# A nanobody interface on the acetylase RimI

The target was RimI, the ribosomal protein S18 acetylase, from Roseobacteraceae. The sequence used may represent one domain of the protein.

Target sequence: MQNMATTAHPVRIRRAERGDAPALLRMVAALAEHHGDIATLTPRALERDLFGPSACASALLALNGTDAVGYAVLSSSPRLHSGRRVMEVHHLFVDSAHRGTGVGRRLMAAAVVEARRQDCGELEVGTDAENARAQAIYGSLGFAPRSPRGPRFALSLPAAGTLPEGWI

The binder was a nanobody (VHH) of 119 residues.

Starting sequence: EVQLVESGGGVVQPGRSLRLSCAASGFTFSYYLMSWVRQAPGKGLEWIGDIFSPQFIFYNPSLKSLVTISRDDSTNTLYLQMNSLRAEDTAIYYCAKNNQDNLGLYDLWGKGTLVTVSS

Modelled complex:
């Protein structure tokens, strides 16, 4: 009987569903504010990216009773040379009232469970080079730092943009 | 066929240590977050801790200094080590399997093993 009362910290972790969109939007905004940014995520973009037929990521929701107290955003991609997938944790957020209570570690445990289910060979997470606390936490969970790769390049894709002449 | 069977309970004196085991069968043990839960006489269920791997172990903060959870995926066995036992640790101790889609919700329970701490 799984519904008997407990006296412990019963934070549940499950995949987010469409009905969770208001909580996700609120928490994404809170994460952006914490980093000194402004969230521009719209309900339409959230539906497209997490719940629609072209979804490219999924979210895990941490619940204390009915209250959403944290989330993680995950995506996986193939590594063709190995024939295995790699899962990345893009976002990890815990509401300020629940920080230091193990919710973040439980969200990461759920990410590991999901990565195993999708037959991923690695789980990756990034943080700022100057964020020593996050780096220490990830090290304690068994994550190893990766060697730097060469420079990365980006091309903006505006609605009417074209590639520079003669470059390709 | 799909089951969890706890063992190692019994009567122990205060201050002693005890190790409980949980044998799992009928499912791929290594894929699941496993939990220990206890119920003292006349009380509700109390979550003790969860384990997925040595890096992913979570404890009830009030019990963290008293217990150690481990698992051996090669023998499909979950363990609970309890130290410095007190009379208030008298309870039925259960092994439980978390639902893959809703961690914190248990979809398989053992019958439990009784631990009685008394002089």
């Amino acid at each position: 009987m799984q519904n008997m009362a407990t006296t412990a910290h019963p934070v549940r972790i499950r995949r987010a569903e469409r009905g969770d969109a208001p909580a996700l939007l609120r928490m994404v905004a809170a994460l952006a504010e914490h980093h000194g940014d402004i969230a521009t995520l719209t309900p339409r973009a959230l539906e497209r990216d997490l719940f629609g037929p072209s979804a490219c990521a999924s979210a895990l929701l941490a619940l204390n009773g009915t209250d959403a107290v944290g989330y993680a955003v995950l995506s996986s991609s193939p590594r063709l040379h190995s024939g295995r997938r790699v899962m990345e944790v893009h976002h990890l957020f815990v509401d300020s009232a629940h920080r230091g209570t193990g919710v973040g570690r439980r969200l990461m445990a759920a990410a590991v469970v999901e990565a195993r289910r999708q037959d991923c060979g690695e789980l990756e997470v990034g943080t700022d080079a100057e964020n020593a606390r996050a780096q220490a936490i990830y090290g304690s969970l068994g994550f190893a730092p990766r060697s730097p790769r060469g420079p990365r390049f980006a091309l903006s894709l505006p609605a009417a943009g074209t590639l520079p002449e003669g470059w390709i | 066929e799909v089951q969890l069977v706890e063992s190692g309970g019994g009567v122990v004196q205060p201050g002693r240590s005890l190790r409980l085991s949980c044998a799992a069968s009928g499912f791929t043990f290594s894929y699941y977050l496993m939990s220990w839960v206890r119920q003292a006489p006349g009380k509700g269920l109390e979550w003790i801790g969860d384990i997925f791997s040595p890096q992913f172990i979570f404890y009830n903060p009030s019990l963290k200094s008293l217990v150690t959870i481990s698992r051996d995926d090669s023998t499909n066995t979950l363990y609970l080590q309890m130290n410095s036992l007190r009379a208030e640790d008298t309870a039925i101790y259960y092994c439980a399997k978390n639902n893959q889609d809703n961690l914190g919700l248990y979809d398989l329970w053992g019958k439990g093993t009784l631990v009685t701490v008394s002089s």

The site on the target combined a helical surface, running from R105 to R117 and including L141, with a loop and strand running from A8 to R15. Residues are numbered sequentially along each chain, without an antibody numbering scheme. All structures and binding effects described here were computed, and none was measured. Each step made one edit to the baseline, meaning the best design up to that point, and was compared with it.

## CDR3 and CDR1

Step 1 changed D to Y at position 107, in CDR3, and predicted affinity fell sharply. D107 had made no consistent contact with the target, yet the variant could not be placed reliably on it. The contacts did not explain the loss, and the starting design remained the baseline.

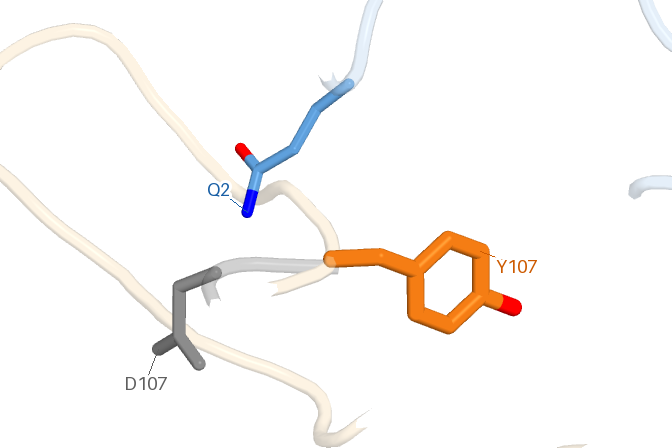
D to Y at position 107, overlaid on the earlier pose, with the old side chain in gray, the new one in orange and target Q2 in blue. Here and below, any dashes link polar atoms that lie close in one sampled model; the description keeps to bonds found in a majority of the models.

Step 2, N to W at position 102 in CDR3, was predicted to weaken binding greatly. N102 had rested against R14 on the target's strand, whereas the tryptophan variant had no dependable binding geometry. The large indole may not have fitted beside the strand. N102 was kept.

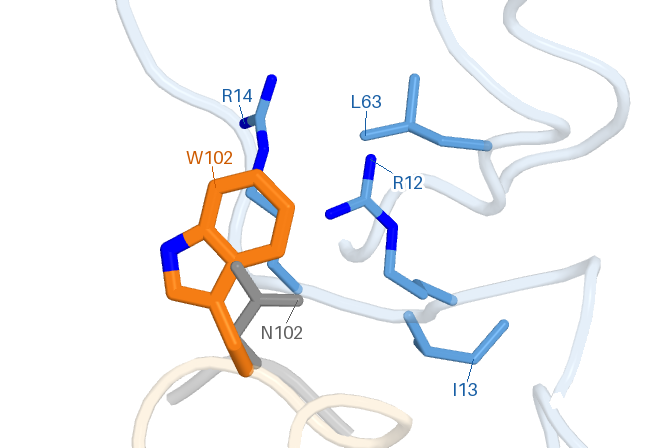
N to W at position 102, with target R12, I13, R14 and L63.

Step 3, D to Y at position 101 in CDR3, was predicted to strengthen binding. D101 had formed a salt bridge with target R117, and the tyrosine lay against that arginine instead. Framework L45 lost its contact with target M4. Packing along R117 was apparently worth more than pairing with its charge, and the Y101 variant became the baseline.

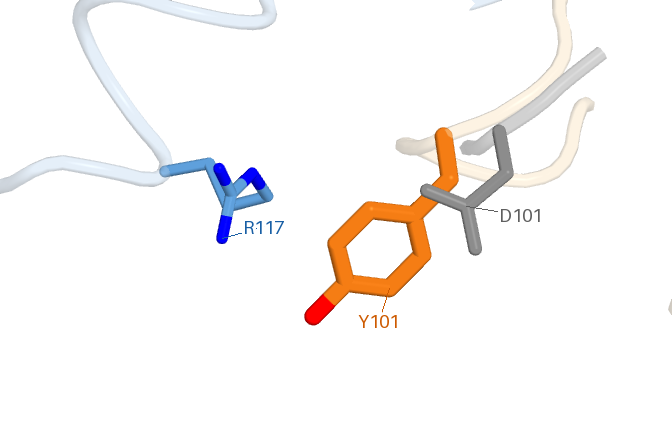
D to Y at position 101, beside target R117.

In step 4, S to W at position 30 in CDR1 lowered predicted affinity. S30 had only grazed target R116, while W30 leaned on it and made a backbone hydrogen bond to it. Binder Q55 and L105 also gained contacts with target G142 and A5, respectively. These additions did not account for the decline, and S30 stayed.

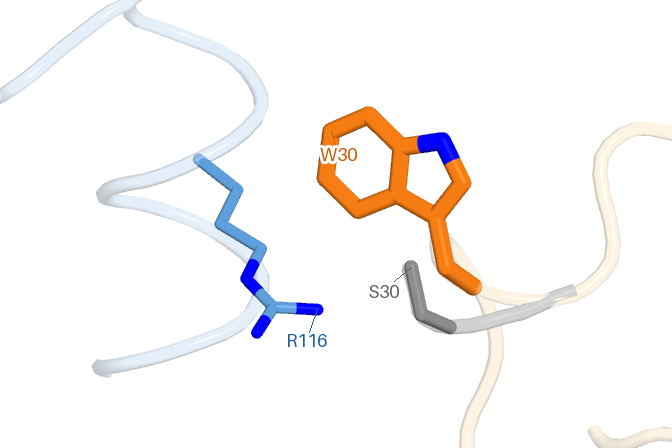
S to W at position 30, beside target R116.

Step 5 changed Y to R at position 101 and was predicted to boost binding greatly. Like the tyrosine, R101 lay against target R117, although this brought two positive charges close together. Binder Q100 also picked up a contact with target V113. Arginines can stack their flat guanidinium groups, so the ranking of R over Y over D may reflect how well each side chain fitted along R117. R101 was carried forward.

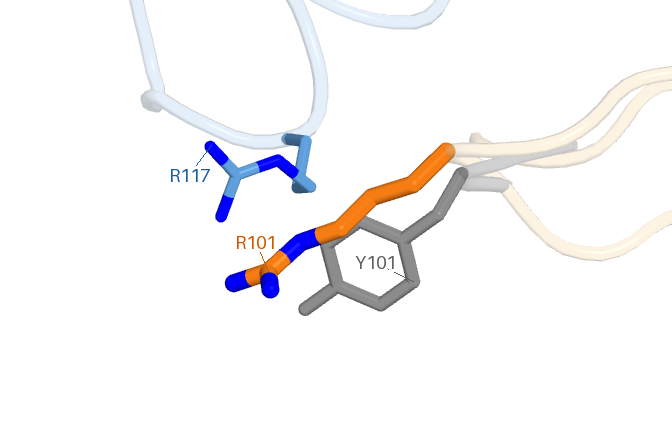
Y to R at position 101, beside target R117.

## CDR2 and the helical surface

Step 6, F to H at position 56 in CDR2, brought a large fall in predicted affinity. F56 had covered a hydrophobic patch formed by target M108, A109, V112 and L141, of which histidine reached only V112. The nanobody shifted, gaining contacts with target A8 but losing others, including the hydrogen bond from binder D50 to target H9. A smaller, more polar ring probably suited the patch poorly, and F56 was retained.

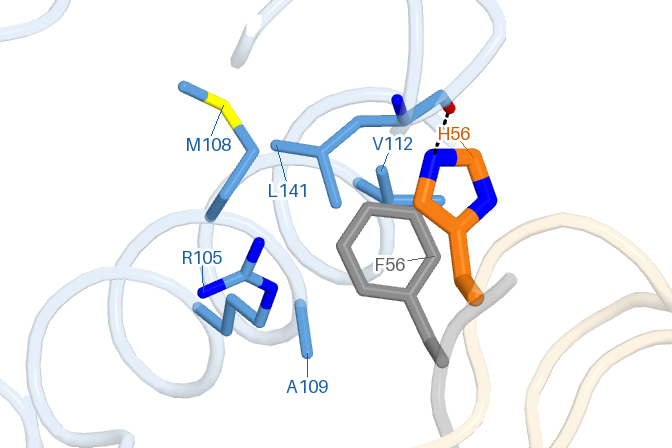
F to H at position 56, with target M108, A109, V112 and L141.

Step 7 changed F to E at position 58, also in CDR2, and was predicted to diminish binding severely. F58 had lain across target R105, R106 and A109. Glutamate formed a salt bridge with R106 and a hydrogen bond with target H9, while binder D50 lost its own bond to H9. The new polar contacts apparently could not replace the ring's broad packing. The edit was dropped.

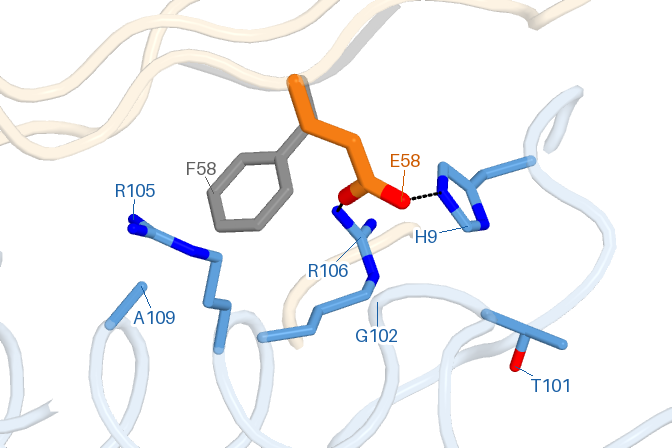
F to E at position 58, with target H9, R105, R106 and A109.

In step 8, F to Y at position 56 was predicted to weaken binding greatly. Tyrosine preserved the contacts with target M108, A109, V112 and L141 and added a hydrogen bond to the L141 backbone, so the contacts gave no evident reason for the loss. Together with the histidine result, it suggested that burying a polar group here was costly. F56 stayed.

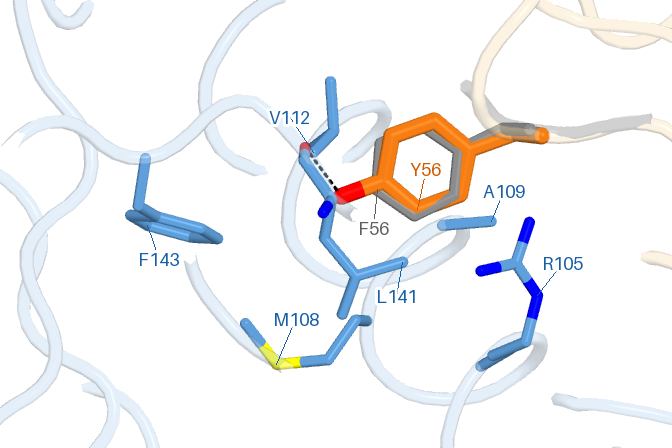
F to Y at position 56, with target M108, A109, V112, L141 and F143.

## CDR3 and CDR2 across the strand and helices

Step 9 changed L to G at position 103 in CDR3, and predicted affinity fell steeply. L103 had made a backbone-to-backbone hydrogen bond with target I13 while nestling against I13 and A110. The glycine variant could not be positioned with confidence. Glycine can form the same backbone bond, so the likelier causes were the missing side chain and a more flexible loop. L103 was kept.

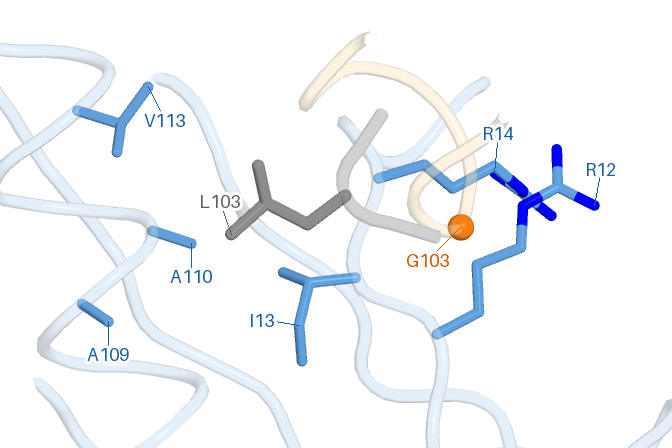
L to G at position 103, overlaid on the earlier pose, with target I13, A110 and neighbouring residues.

Step 10, D to W at position 50 in CDR2, was predicted to diminish binding greatly. D50 had formed a hydrogen bond with target H9 and a salt bridge with R106. With tryptophan, no reliable complex emerged. Loss of the charge, added bulk or both could have been responsible, and the baseline was unchanged.

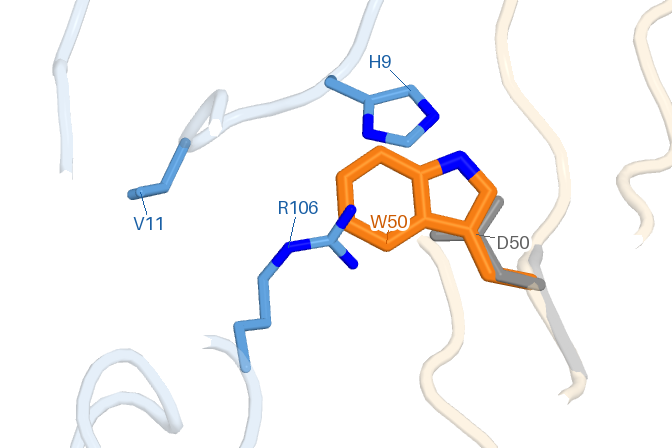
D to W at position 50, overlaid on the earlier pose, with target H9, V11 and R106.

In step 11, F to L at position 58 cut predicted affinity sharply. Leucine still touched target R105 and R106 but no longer reached A109. Binder Q55 lost its contacts with target R105 and L141, and Q100 parted from R117, although binder F52 and L105 gained contacts. Hydrophobic character alone seemed insufficient here, and F58 remained.

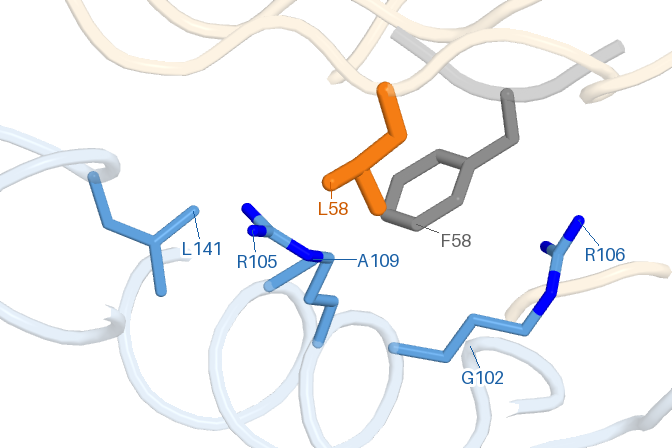
F to L at position 58, with target R105, R106, A109 and L141.

Step 12 changed Q to W at position 100 in CDR3 and was predicted to weaken binding severely. Q100 had sat against target V113 and R117, but the variant's placement was uncertain. A rigid indole may have been too bulky for a space that held a slender, flexible glutamine. The edit was set aside.

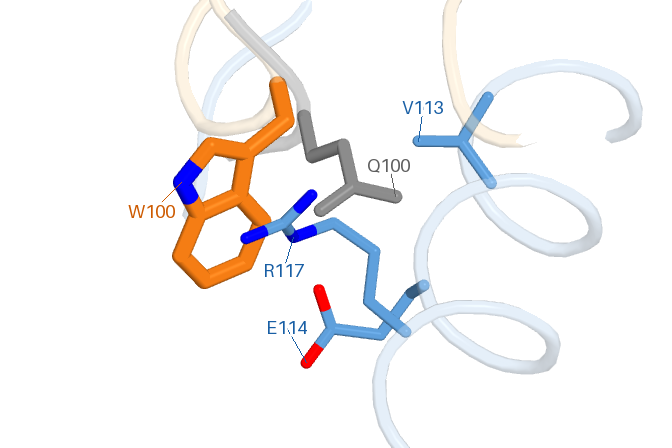
Q to W at position 100, with target V113, E114 and R117.

With step 13, F to I at position 58, predicted affinity fell. Isoleucine kept target R105 and R106 but lost A109, and the hydrogen bonds from binder D50 to H9 and Q55 to R105 disappeared. Every replacement for F58 had lost A109, suggesting that the ring's reach mattered, though the contacts did not show why isoleucine cost less than leucine. F58 was retained.

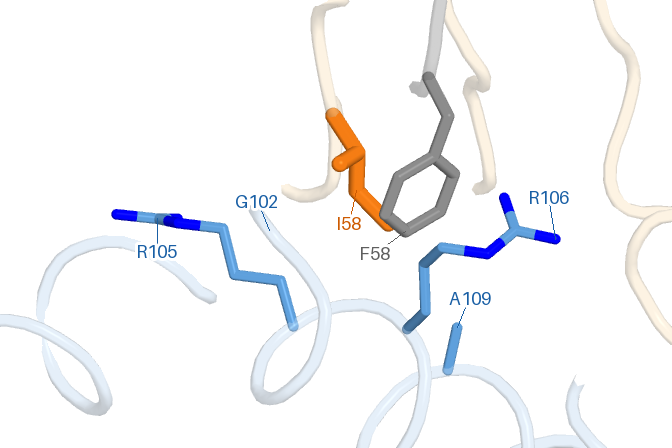
F to I at position 58, with target G102, R105, R106 and A109.

Step 14, Q to T at position 55 in CDR2, was predicted to diminish binding greatly. Q55 had touched target L141 and made a backbone hydrogen bond to R105. Threonine stayed against L141 and bonded to its backbone, but the link to R105 was gone. Among other rearrangements, binder F58 lost R106 and D50 lost H9. The shorter, branched side chain may have altered how CDR2 sat, and Q55 was kept.

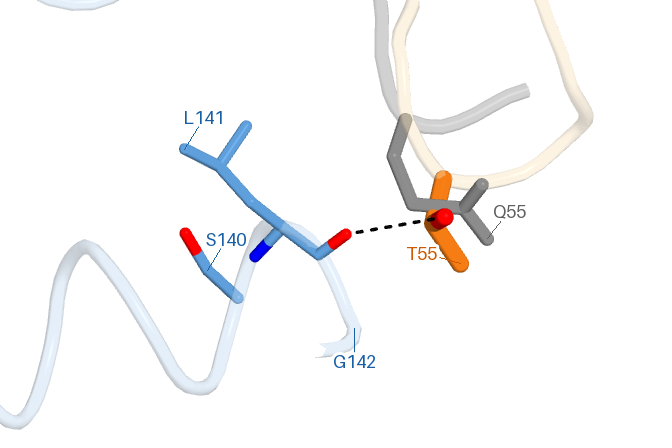
Q to T at position 55, with target S140, L141 and G142.

Step 15 changed Q to Y at position 100, and predicted affinity declined. Tyrosine kept the glutamine's contact with target R117 but not with V113. Binder R101 also came away from R117, and framework W47 from target A8. As with tryptophan, an aromatic ring appeared to fit poorly here. Q100 stayed.

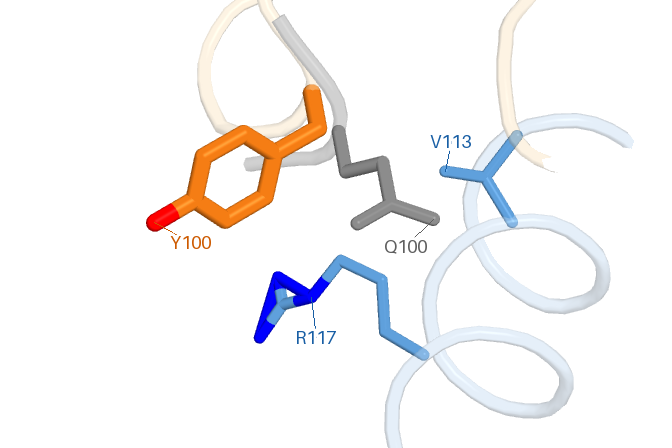
Q to Y at position 100, with target V113 and R117.

Step 16, F to L at position 52 in CDR2, was predicted to strengthen binding. F52 had touched target V112 and V113, and leucine held both while adding A109, although binder D50 lost its hydrogen bond to H9. The smaller aliphatic side chain probably settled more closely against the helix. L52 entered the baseline.

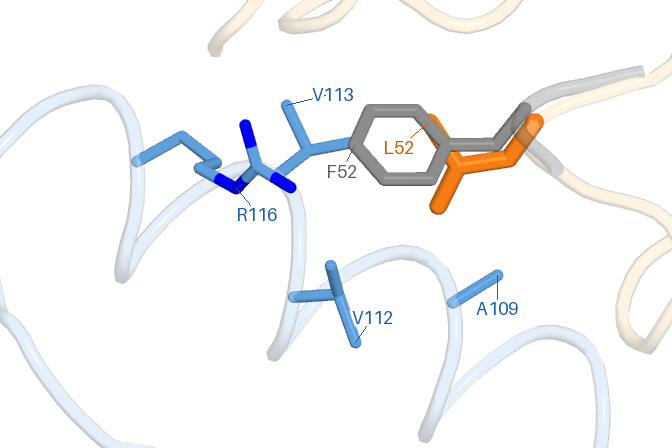
F to L at position 52, with target A109, V112, V113 and R116.

## The whole interface

The best design differed from the start by F to L at position 52 and D to R at position 101. It was predicted to bind far more strongly than the starting design, and its interface was modelled with confidence.

Final sequence: EVQLVESGGGVVQPGRSLRLSCAASGFTFSYYLMSWVRQAPGKGLEWIGDILSPQFIFYNPSLKSLVTISRDDSTNTLYLQMNSLRAEDTAIYYCAKNNQRNLGLYDLWGKGTLVTVSS

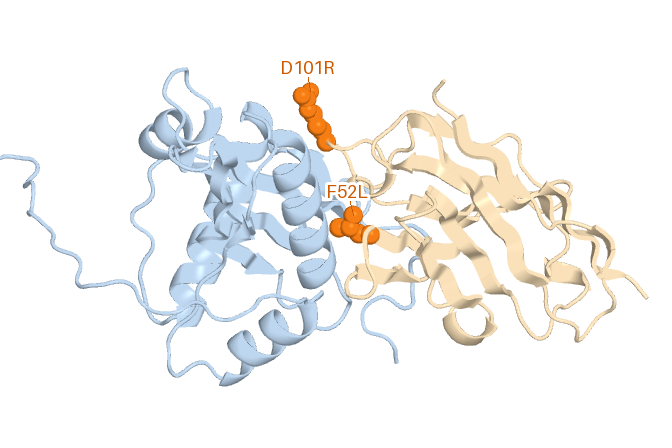
The final complex, with the target in pale blue, the binder in pale orange and the side chains that differ from the start as orange spheres.

The predictions favored a binder that covered the target's helical surface with closely fitting nonpolar side chains: L52 against A109, V112 and V113, F56 on the patch around M108 and L141, and F58 across R105, R106 and A109. Binder L103 linked this surface to the strand at I13. Around that core, they favored an acidic D50 facing target R106, a compact N102 beside R12 and R14, and glutamines at positions 55 and 100. At position 101, arginine lying along target R117 was preferred despite its like charge.

The predictions disfavored polar rings at position 56, acidic or aliphatic replacements at 58, threonine at 55, glycine at 103, and the bulky aromatics tried at 30, 50, 100, 102 and 107. On this surface, an added hydrogen bond or salt bridge was a poor guide to predicted affinity, and the fit of each side chain appeared to matter more.